An antibody Fv against a phage head completion protein

The surface this antibody covers on the phage head completion protein from Vibrio parahaemolyticus is made of strand segments, their adjoining loops and a short helical stretch. It offers exposed backbone groups, scattered charges and a few nonpolar side chains. All the structures and binding effects that follow come from computation, not from experiment.

The target sequence is: MRKSALRHQITIKKPLGDAYSSSGEVLEWETVGKPYVDVKILTNKEQTGLDPNPYEVVQFNLPYHPAIENCGHGAVAVFRGRDYEITGIQNLGYLDKELAITARFNLHVQSYY

The starting antibody is: VH: EVQLQQSGPELVQPGASVKISCKTSGYSIRSSAMHWVKQSHGKSLEWIGGIYVVKDSRSYKQSFKDKATLTVDKSSSTAYMELNSLTSEDSAVYYCATSNSSYWGQGTLVTVSA VL: DILLTQSPAILSVSPGERVSFSCRASQSVMNELHWFQQRINGSPRLLIEYTDDLKSGIPSRFSGSGSGTDFTLTINSVESEDIADYYCQQTFDGVYTFGSGTKLEIK

In silico complex, binder last:
């Protein structure tokens, strides 16, 4: 991956331990990384008739880092004020060279940051 | 509150092995990682390696690959580092630290008798 | 392995002075450079992560700057409690390294 493609900085964070409120909100986050990434928007326009896709799906491409590959369940990527739920992390070709993170944001949730 | 409690000091003979524990509380070891750091008296910090629990993988500094073995017991939320074939050069304080190094254990002094 | 060179080995300053710690990497670590404080008989304490992000609970007199290979930790007005060793660490390639450290002394 060329460094010039890494134009956006994101924050990858995950829940710290079992720090959840009684309502299930994450009380405390642990920063996993603040990498520079290449961003691709994967969702265009919802085309199906009855149940439109409420998610914006993005892919972040970045140099390999084992801490990011291992961030686990509940991790989010913060990009332009939105907390994108990380749904997958691919070690491209299993080469330990590049990661592709798939993440989504629910467009029916208002985000002011 | 995240706390990392390490096992107590060790006085050992050359050629022996030692196993240092790092018990975690308030930190989900099952979904995270643990790093280990060596500090010889009066010297800099030296990263030994890390164990990444989610994918059950380990990364070591090359000089420690044959010296240190990292394991985790998920049921007790305890990380371990075993050092083998000890020499006087292994005498140091050893620390465990959380994945992003925000929390550190208190250190474990290992002294290898001359 | 990525080598981190810290200079100087010792900084000796008066209370209230501005002090800067230098860390140079042998190759680019992008923004993955972190700063630690270690007081005598203490465990390392993370001050700044990712070049310039001050950790919660760290006094605002601490700041970080730099990019790529050249990084600086700055204390705007040194206080006596700042007597410690200071280390930089890189985490860029998953094989972490620390600098040799800079000792801060107060005259």

Residues are numbered sequentially along each chain, not by an antibody numbering scheme. Binder residues are marked heavy-chain or light-chain. At the start, the heavy chain lies over target Lys14, Leu16, Glu30 and the stretch from Pro66 to Gly72, while the light chain covers target Val32 to Tyr36 and His65. Each design is built on the running best, initially the starting antibody, and compared with it.

Light-chain Y50L + T91L is predicted to weaken binding greatly. In CDR-L2, light-chain Tyr50 hydrogen-bonds to the backbone of target Val32 and rests against Gly33 and Lys34. In CDR-L3, the backbone of light-chain Thr91 bonds to target His65. Leucine has neither a flat ring nor a hydroxyl, which may matter, but the new complex cannot be placed reliably, so neither replacement can be singled out.

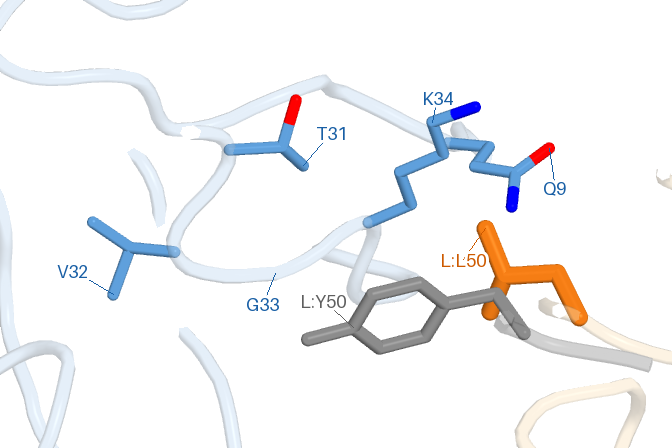
Light-chain Y50L near target Val32, Gly33 and Lys34, with the old side chain gray, the new one orange and target residues blue. The close-ups each come from a single predicted structure, whose polar contacts are dashed; a bond that most other predictions lack is treated as absent in the text.

For heavy-chain Y52P + light-chain N31S, the predicted effect is negative. The ring of heavy-chain Tyr52, in CDR-H2, lies against target Pro66, Ala67 and Asn70, whereas proline makes no lasting contact. Light-chain Ser31 keeps the bond to the target Lys34 backbone and trades packing on Tyr36 for a bond to Gln9. The antibody also shifts, losing its bonds to target Lys14. The missing ring is a plausible cause, though it is not isolated.

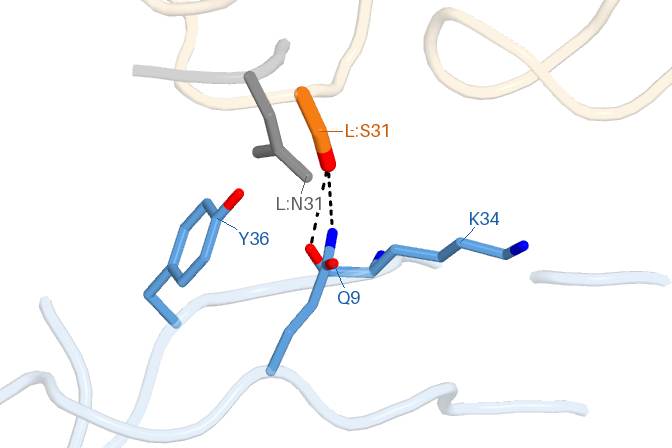
Light-chain N31S with target Gln9, Lys34 and Tyr36.

Heavy-chain S32G + light-chain G94E is predicted to strengthen binding. Heavy-chain Gly32 gives up the serine's hydrogen bond to target Lys14, while nearby heavy-chain Ser28 gains a backbone-to-backbone bond with target Leu16. Light-chain Glu94 packs against target Pro66, which glycine only grazed. Glycine may let CDR-H1 settle differently, and glutamate may add useful surface; their shares are unknown. Both replacements enter the running best.

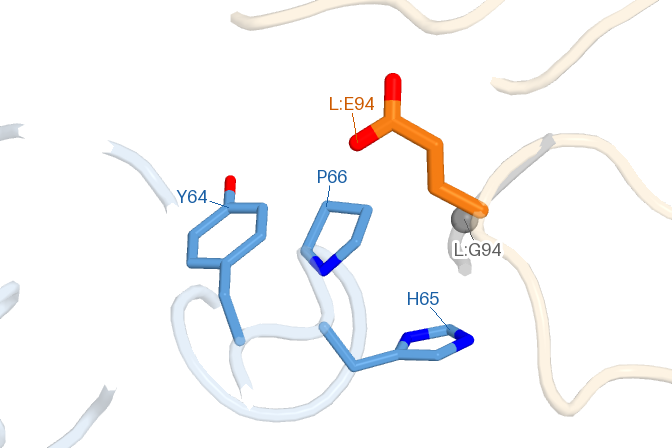
Light-chain G94E with target Tyr64, His65 and Pro66.

With heavy-chain S31N + light-chain F92H, the predicted effect is positive. Heavy-chain Asn31 retains the backbone bond to target Lys14, and its longer side chain packs against Gly72 and His73 and bonds to the His73 backbone. An amide suits exposed backbone because it can both donate and accept hydrogen bonds. Light-chain His92, like the phenylalanine, only brushes target His65. The new contacts point to the asparagine without proving it responsible, and both replacements are carried forward.

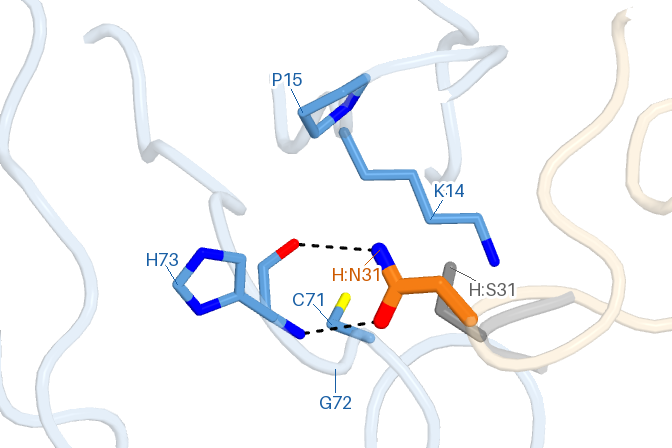
Heavy-chain S31N with target Lys14, Gly72 and His73.

Light-chain D93N + E94I leaves predicted binding about the same. Light-chain residue 93 stays at the fringe of target His65, while light-chain Ile94 keeps the Pro66 contact and adds Tyr64. This suggests that position 94 does not need a charge. The running best stays.

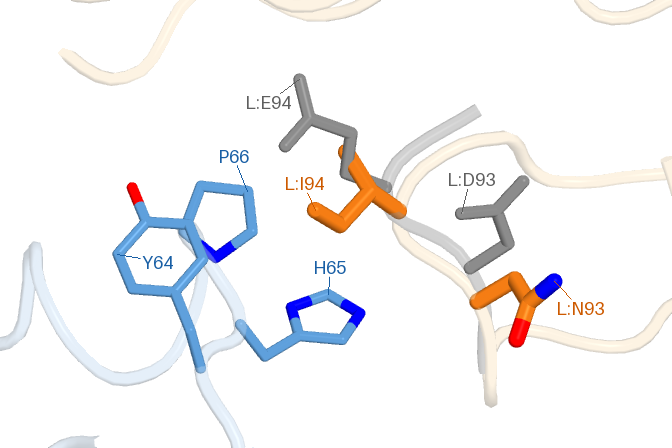
Light-chain E94I and D93N with target Tyr64, His65 and Pro66.

The predicted effect of heavy-chain S57Y + light-chain D93S is neutral. Heavy-chain Ser57 hardly reaches target Asn70, whereas the larger tyrosine packs on Pro66. Light-chain Ser93 remains peripheral, and light-chain Tyr50 loses a bond to the target Gly33 backbone. An added contact need not bring a net gain.

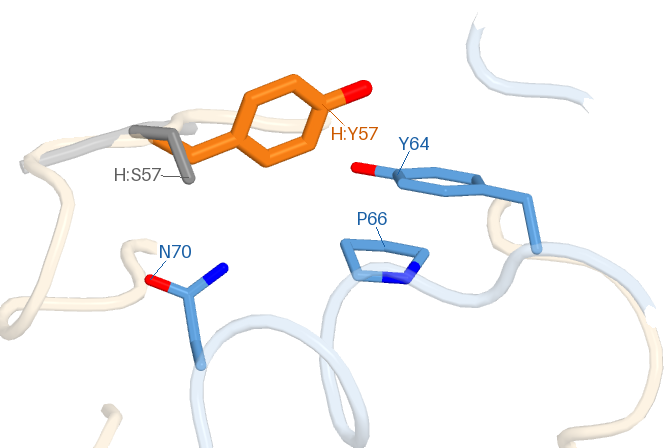
Heavy-chain S57Y with target Tyr64, Pro66 and Asn70.

Heavy-chain Y52V + light-chain Y96R is predicted to weaken binding. Heavy-chain Val52 fails to hold the patch at target Pro66, Ala67 and Asn70, and light-chain Arg96 loses the tyrosine's packing on target His65. The antibody moves, making new contacts elsewhere but pulling heavy-chain Asn31 off target Gly72 and His73. Neither a short branched side chain nor a flexible charged one appears to stand in for a ring here, although the two losses cannot be separated.

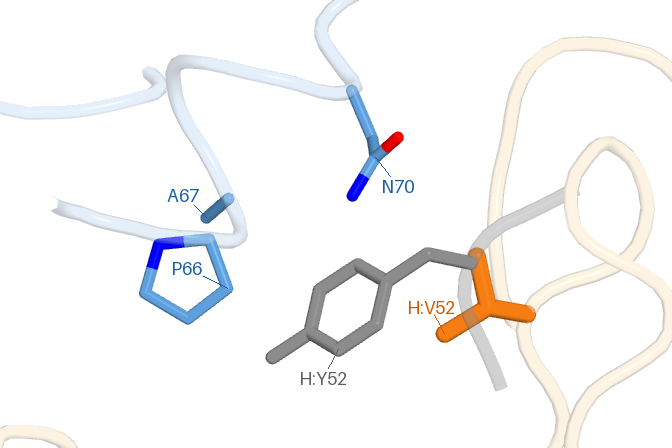
Heavy-chain Y52V with target Pro66, Ala67 and Asn70.

Heavy-chain S28N + light-chain Y96P has a negative predicted effect. Heavy-chain Asn28 still touches target Gly17 but loses the serine's bonds to Leu16 and Asp18. Light-chain Pro96 leaves target His65 without its aromatic partner, and the CDR-H2 contacts around target Asn70 rearrange. Either replacement could account for the decline on this evidence.

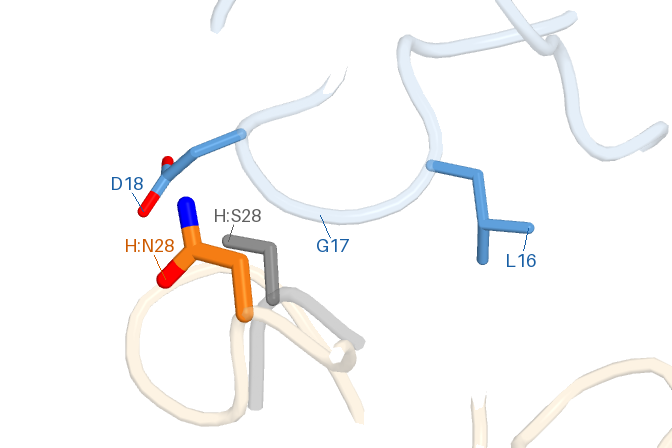
Heavy-chain S28N with target Leu16, Gly17 and Asp18.

For heavy-chain Y52F + V54T, the predicted effect is negative. Heavy-chain Phe52 covers the same target residues as the tyrosine. Heavy-chain Thr54 keeps target Gly72 and exchanges packing on Asn70 for a bond to its backbone. The contacts do not clearly explain the result. The tyrosine hydroxyl may matter, or position 54 may prefer a nonpolar side chain, since a partly buried hydroxyl must pay for shedding water.

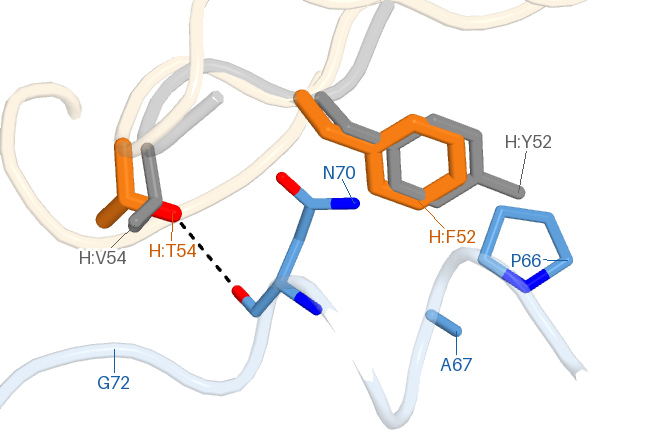
Heavy-chain Y52F and V54T with target Pro66, Ala67, Asn70 and Gly72.

Heavy-chain S99A + light-chain D93S makes little predicted difference. In CDR-H3, heavy-chain residue 99 only skims target Glu30 as either serine or alanine, so its hydroxyl seems dispensable. Light-chain Ser93 gains a backbone bond to target His65, while light-chain Tyr50 loses its bond to Gly33.

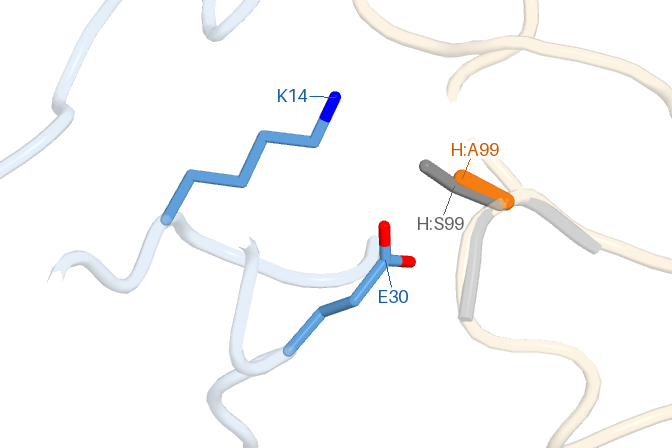
Heavy-chain S99A with target Lys14 and Glu30.

With heavy-chain S59L + Y103F, predicted binding is essentially unchanged. Heavy-chain Leu59 makes no more of target Pro66 than serine did. Heavy-chain Phe103 keeps the packing on target Leu16 but cannot hydrogen-bond to Glu28. That bond seems to be worth little, perhaps because water can replace it.

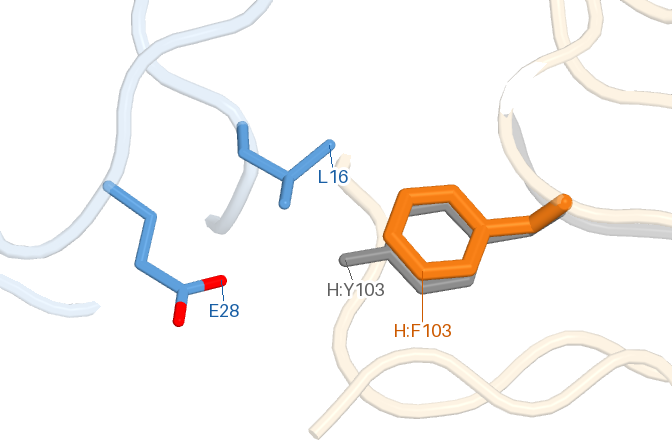
Heavy-chain Y103F with target Leu16 and Glu28.

Heavy-chain N31D + light-chain M30S has a neutral predicted effect. Heavy-chain Asp31 holds the backbone bond to target Lys14 but lets go of Gly72 and His73. Light-chain Ser30 largely loses methionine's packing on target Tyr36, and heavy-chain Ser28 loses its bond to Leu16. The contacts do not explain why this costs so little, which cautions against crediting the earlier gain to the asparagine's contacts alone.

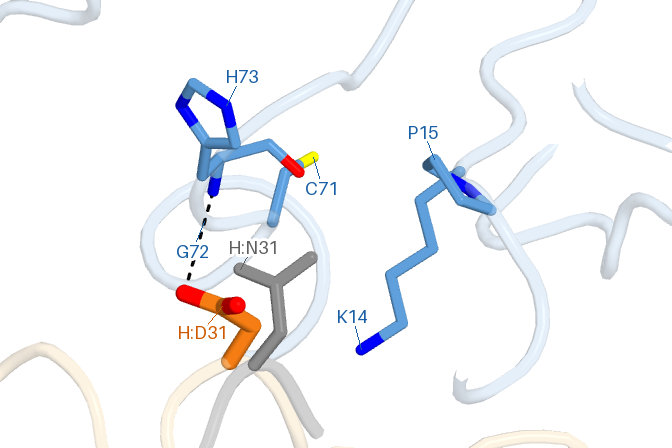
Heavy-chain N31D with target Lys14, Gly72 and His73.

Heavy-chain K55R + light-chain D93E is predicted to bind about as well as the running best. Heavy-chain Arg55 preserves lysine's contacts with target Glu69 and Asn70, adding a salt bridge to Glu69 and bonds to the backbone of Glu69 and Ile89. Light-chain Glu93 stays marginal. Bonds lost elsewhere, to target Leu16 and Gly33, may offset the additions, and surface salt bridges often yield little.

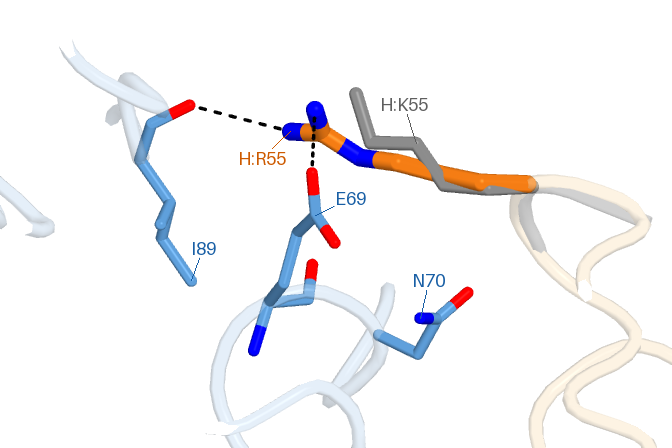
Heavy-chain K55R with target Glu69, Asn70 and Ile89.

The predicted effect of heavy-chain G26D + light-chain D93F is negligible. Heavy-chain residue 26 scarcely meets target Gly17 before or after, and light-chain Phe93 only grazes target His65. A few contacts change elsewhere, but both positions seem too peripheral for their chemistry to count.

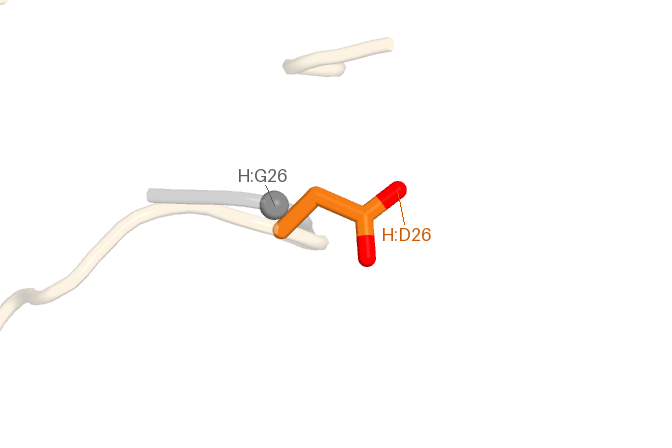
Heavy-chain G26D, with no target residue near enough to be drawn.

Heavy-chain S28M + N31P is predicted to weaken binding. Heavy-chain Met28 loses the serine's hold on target Leu16 to Asp18. Heavy-chain Pro31 loses the backbone bond to target Lys14 as well as the contacts with Gly72 and His73. Serine, asparagine and aspartate at position 31 can all make that backbone bond, so proline's rigid ring may distort the loop, though methionine may share the blame.

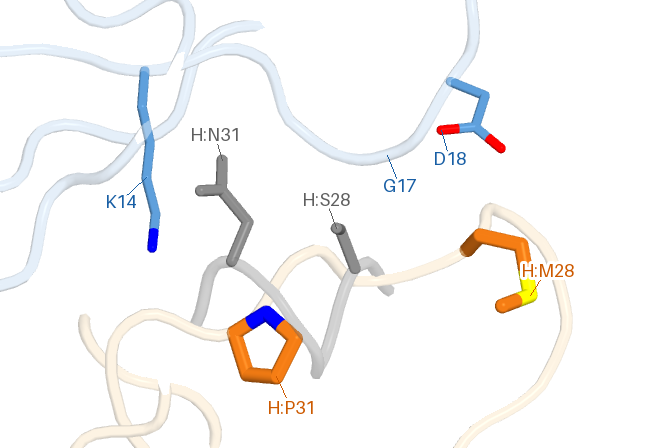
Heavy-chain N31P and S28M with target Lys14, Gly17 and Asp18, the old binder overlaid on the new pose.

Heavy-chain S28D + N100D leaves predicted binding roughly level. Heavy-chain Asp28 keeps only the contact with target Gly17. Heavy-chain Asp100 still packs on target Glu30, now bringing like charges together, and bonds to the Thr31 backbone. That bond may compensate for the repulsion.

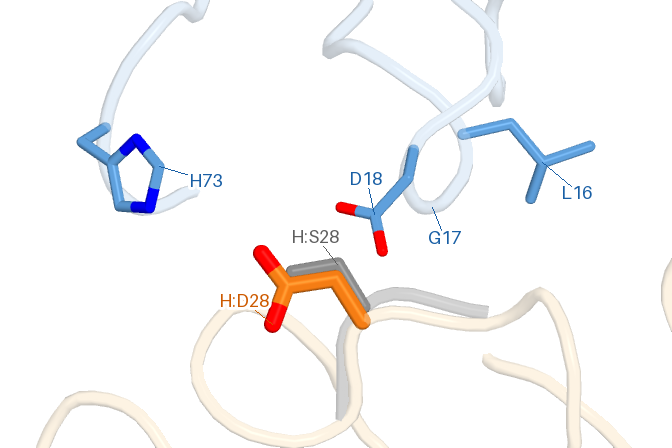
Heavy-chain S28D with target Leu16, Gly17, Asp18 and His73.

For heavy-chain S28N + light-chain D93F, the predicted effect is neutral. Heavy-chain Asn28 again loses the bonds to target Leu16 and Asp18, and light-chain Phe93 again hardly engages His65. Since S28N is tolerated here, the decline when it was paired with light-chain Y96P more likely comes from replacing light-chain Tyr96.

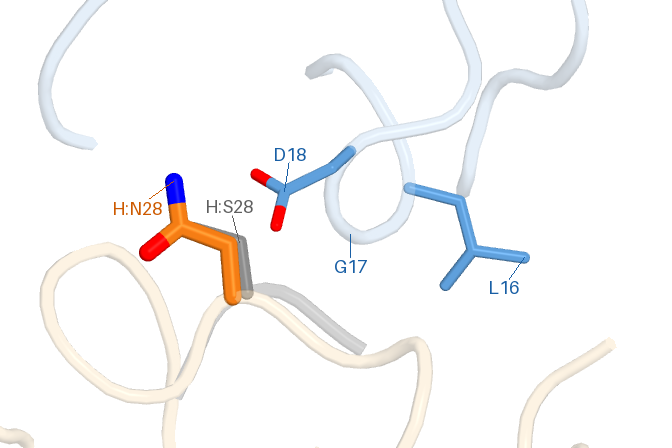
Heavy-chain S28N beside target Leu16, Gly17 and Asp18.

Heavy-chain K55Q + light-chain E49D produces no clear change in predicted binding. Heavy-chain Gln55 reproduces lysine's packing on target Glu69 and Asn70 and its backbone bond to Asn70, so the positive charge seems unnecessary. Light-chain Asp49, in the framework, loses a faint contact with target Thr31, and light-chain bonds to the backbone of target Gly33 and Lys34 also lapse.

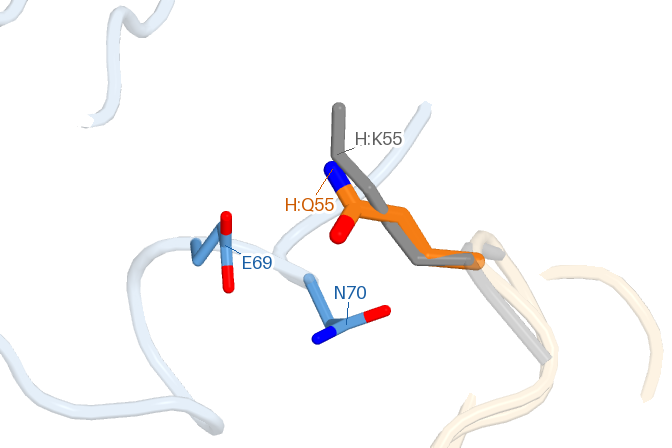
Heavy-chain K55Q with target Glu69 and Asn70.

The best design overall carries heavy-chain S31N + S32G and light-chain F92H + G94E. It is predicted to bind far better than the starting antibody, with moderate confidence in the modelled interface.

Its sequence is: VH: EVQLQQSGPELVQPGASVKISCKTSGYSIRNGAMHWVKQSHGKSLEWIGGIYVVKDSRSYKQSFKDKATLTVDKSSSTAYMELNSLTSEDSAVYYCATSNSSYWGQGTLVTVSA VL: DILLTQSPAILSVSPGERVSFSCRASQSVMNELHWFQQRINGSPRLLIEYTDDLKSGIPSRFSGSGSGTDFTLTINSVESEDIADYYCQQTHDEVYTFGSGTKLEIK

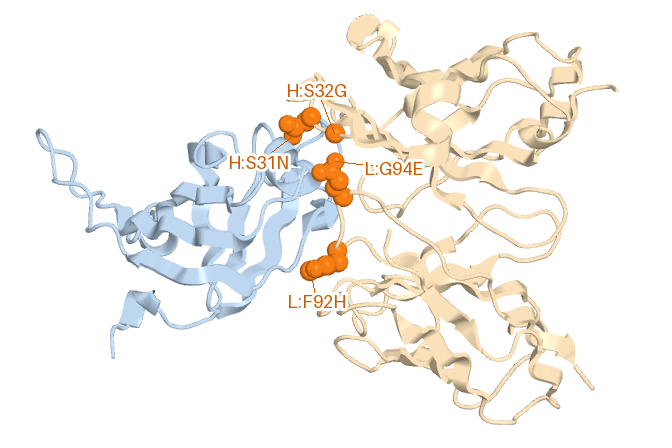
The whole final complex, with the target pale blue, the binder pale orange and the side chains that differ from the start as orange spheres.

The predictions favor aromatic side chains against the target's His65 to Asn70 stretch: heavy-chain Tyr52 over Pro66, Ala67 and Asn70, with Val54 beside it, and light-chain Tyr96 on His65. They also favor keeping light-chain Tyr50 along target Val32 to Lys34 and light-chain Thr91 at His65, a pair tested only together. Light-chain position 94 appears to want a side chain that reaches target Pro66, charged or not. In CDR-H1, the favored arrangement is heavy-chain Gly32 next to a small polar residue 31 whose backbone bonds to target Lys14.

Heavy-chain position 55 accepts lysine, arginine or glutamine, heavy-chain 103 accepts tyrosine or phenylalanine on target Leu16, and light-chain 93 tolerates varied chemistry. The predictions argue against removing the central tyrosines, against proline at heavy-chain 31 or 52 or light-chain 96, and against counting on extra contacts at the rim to strengthen binding.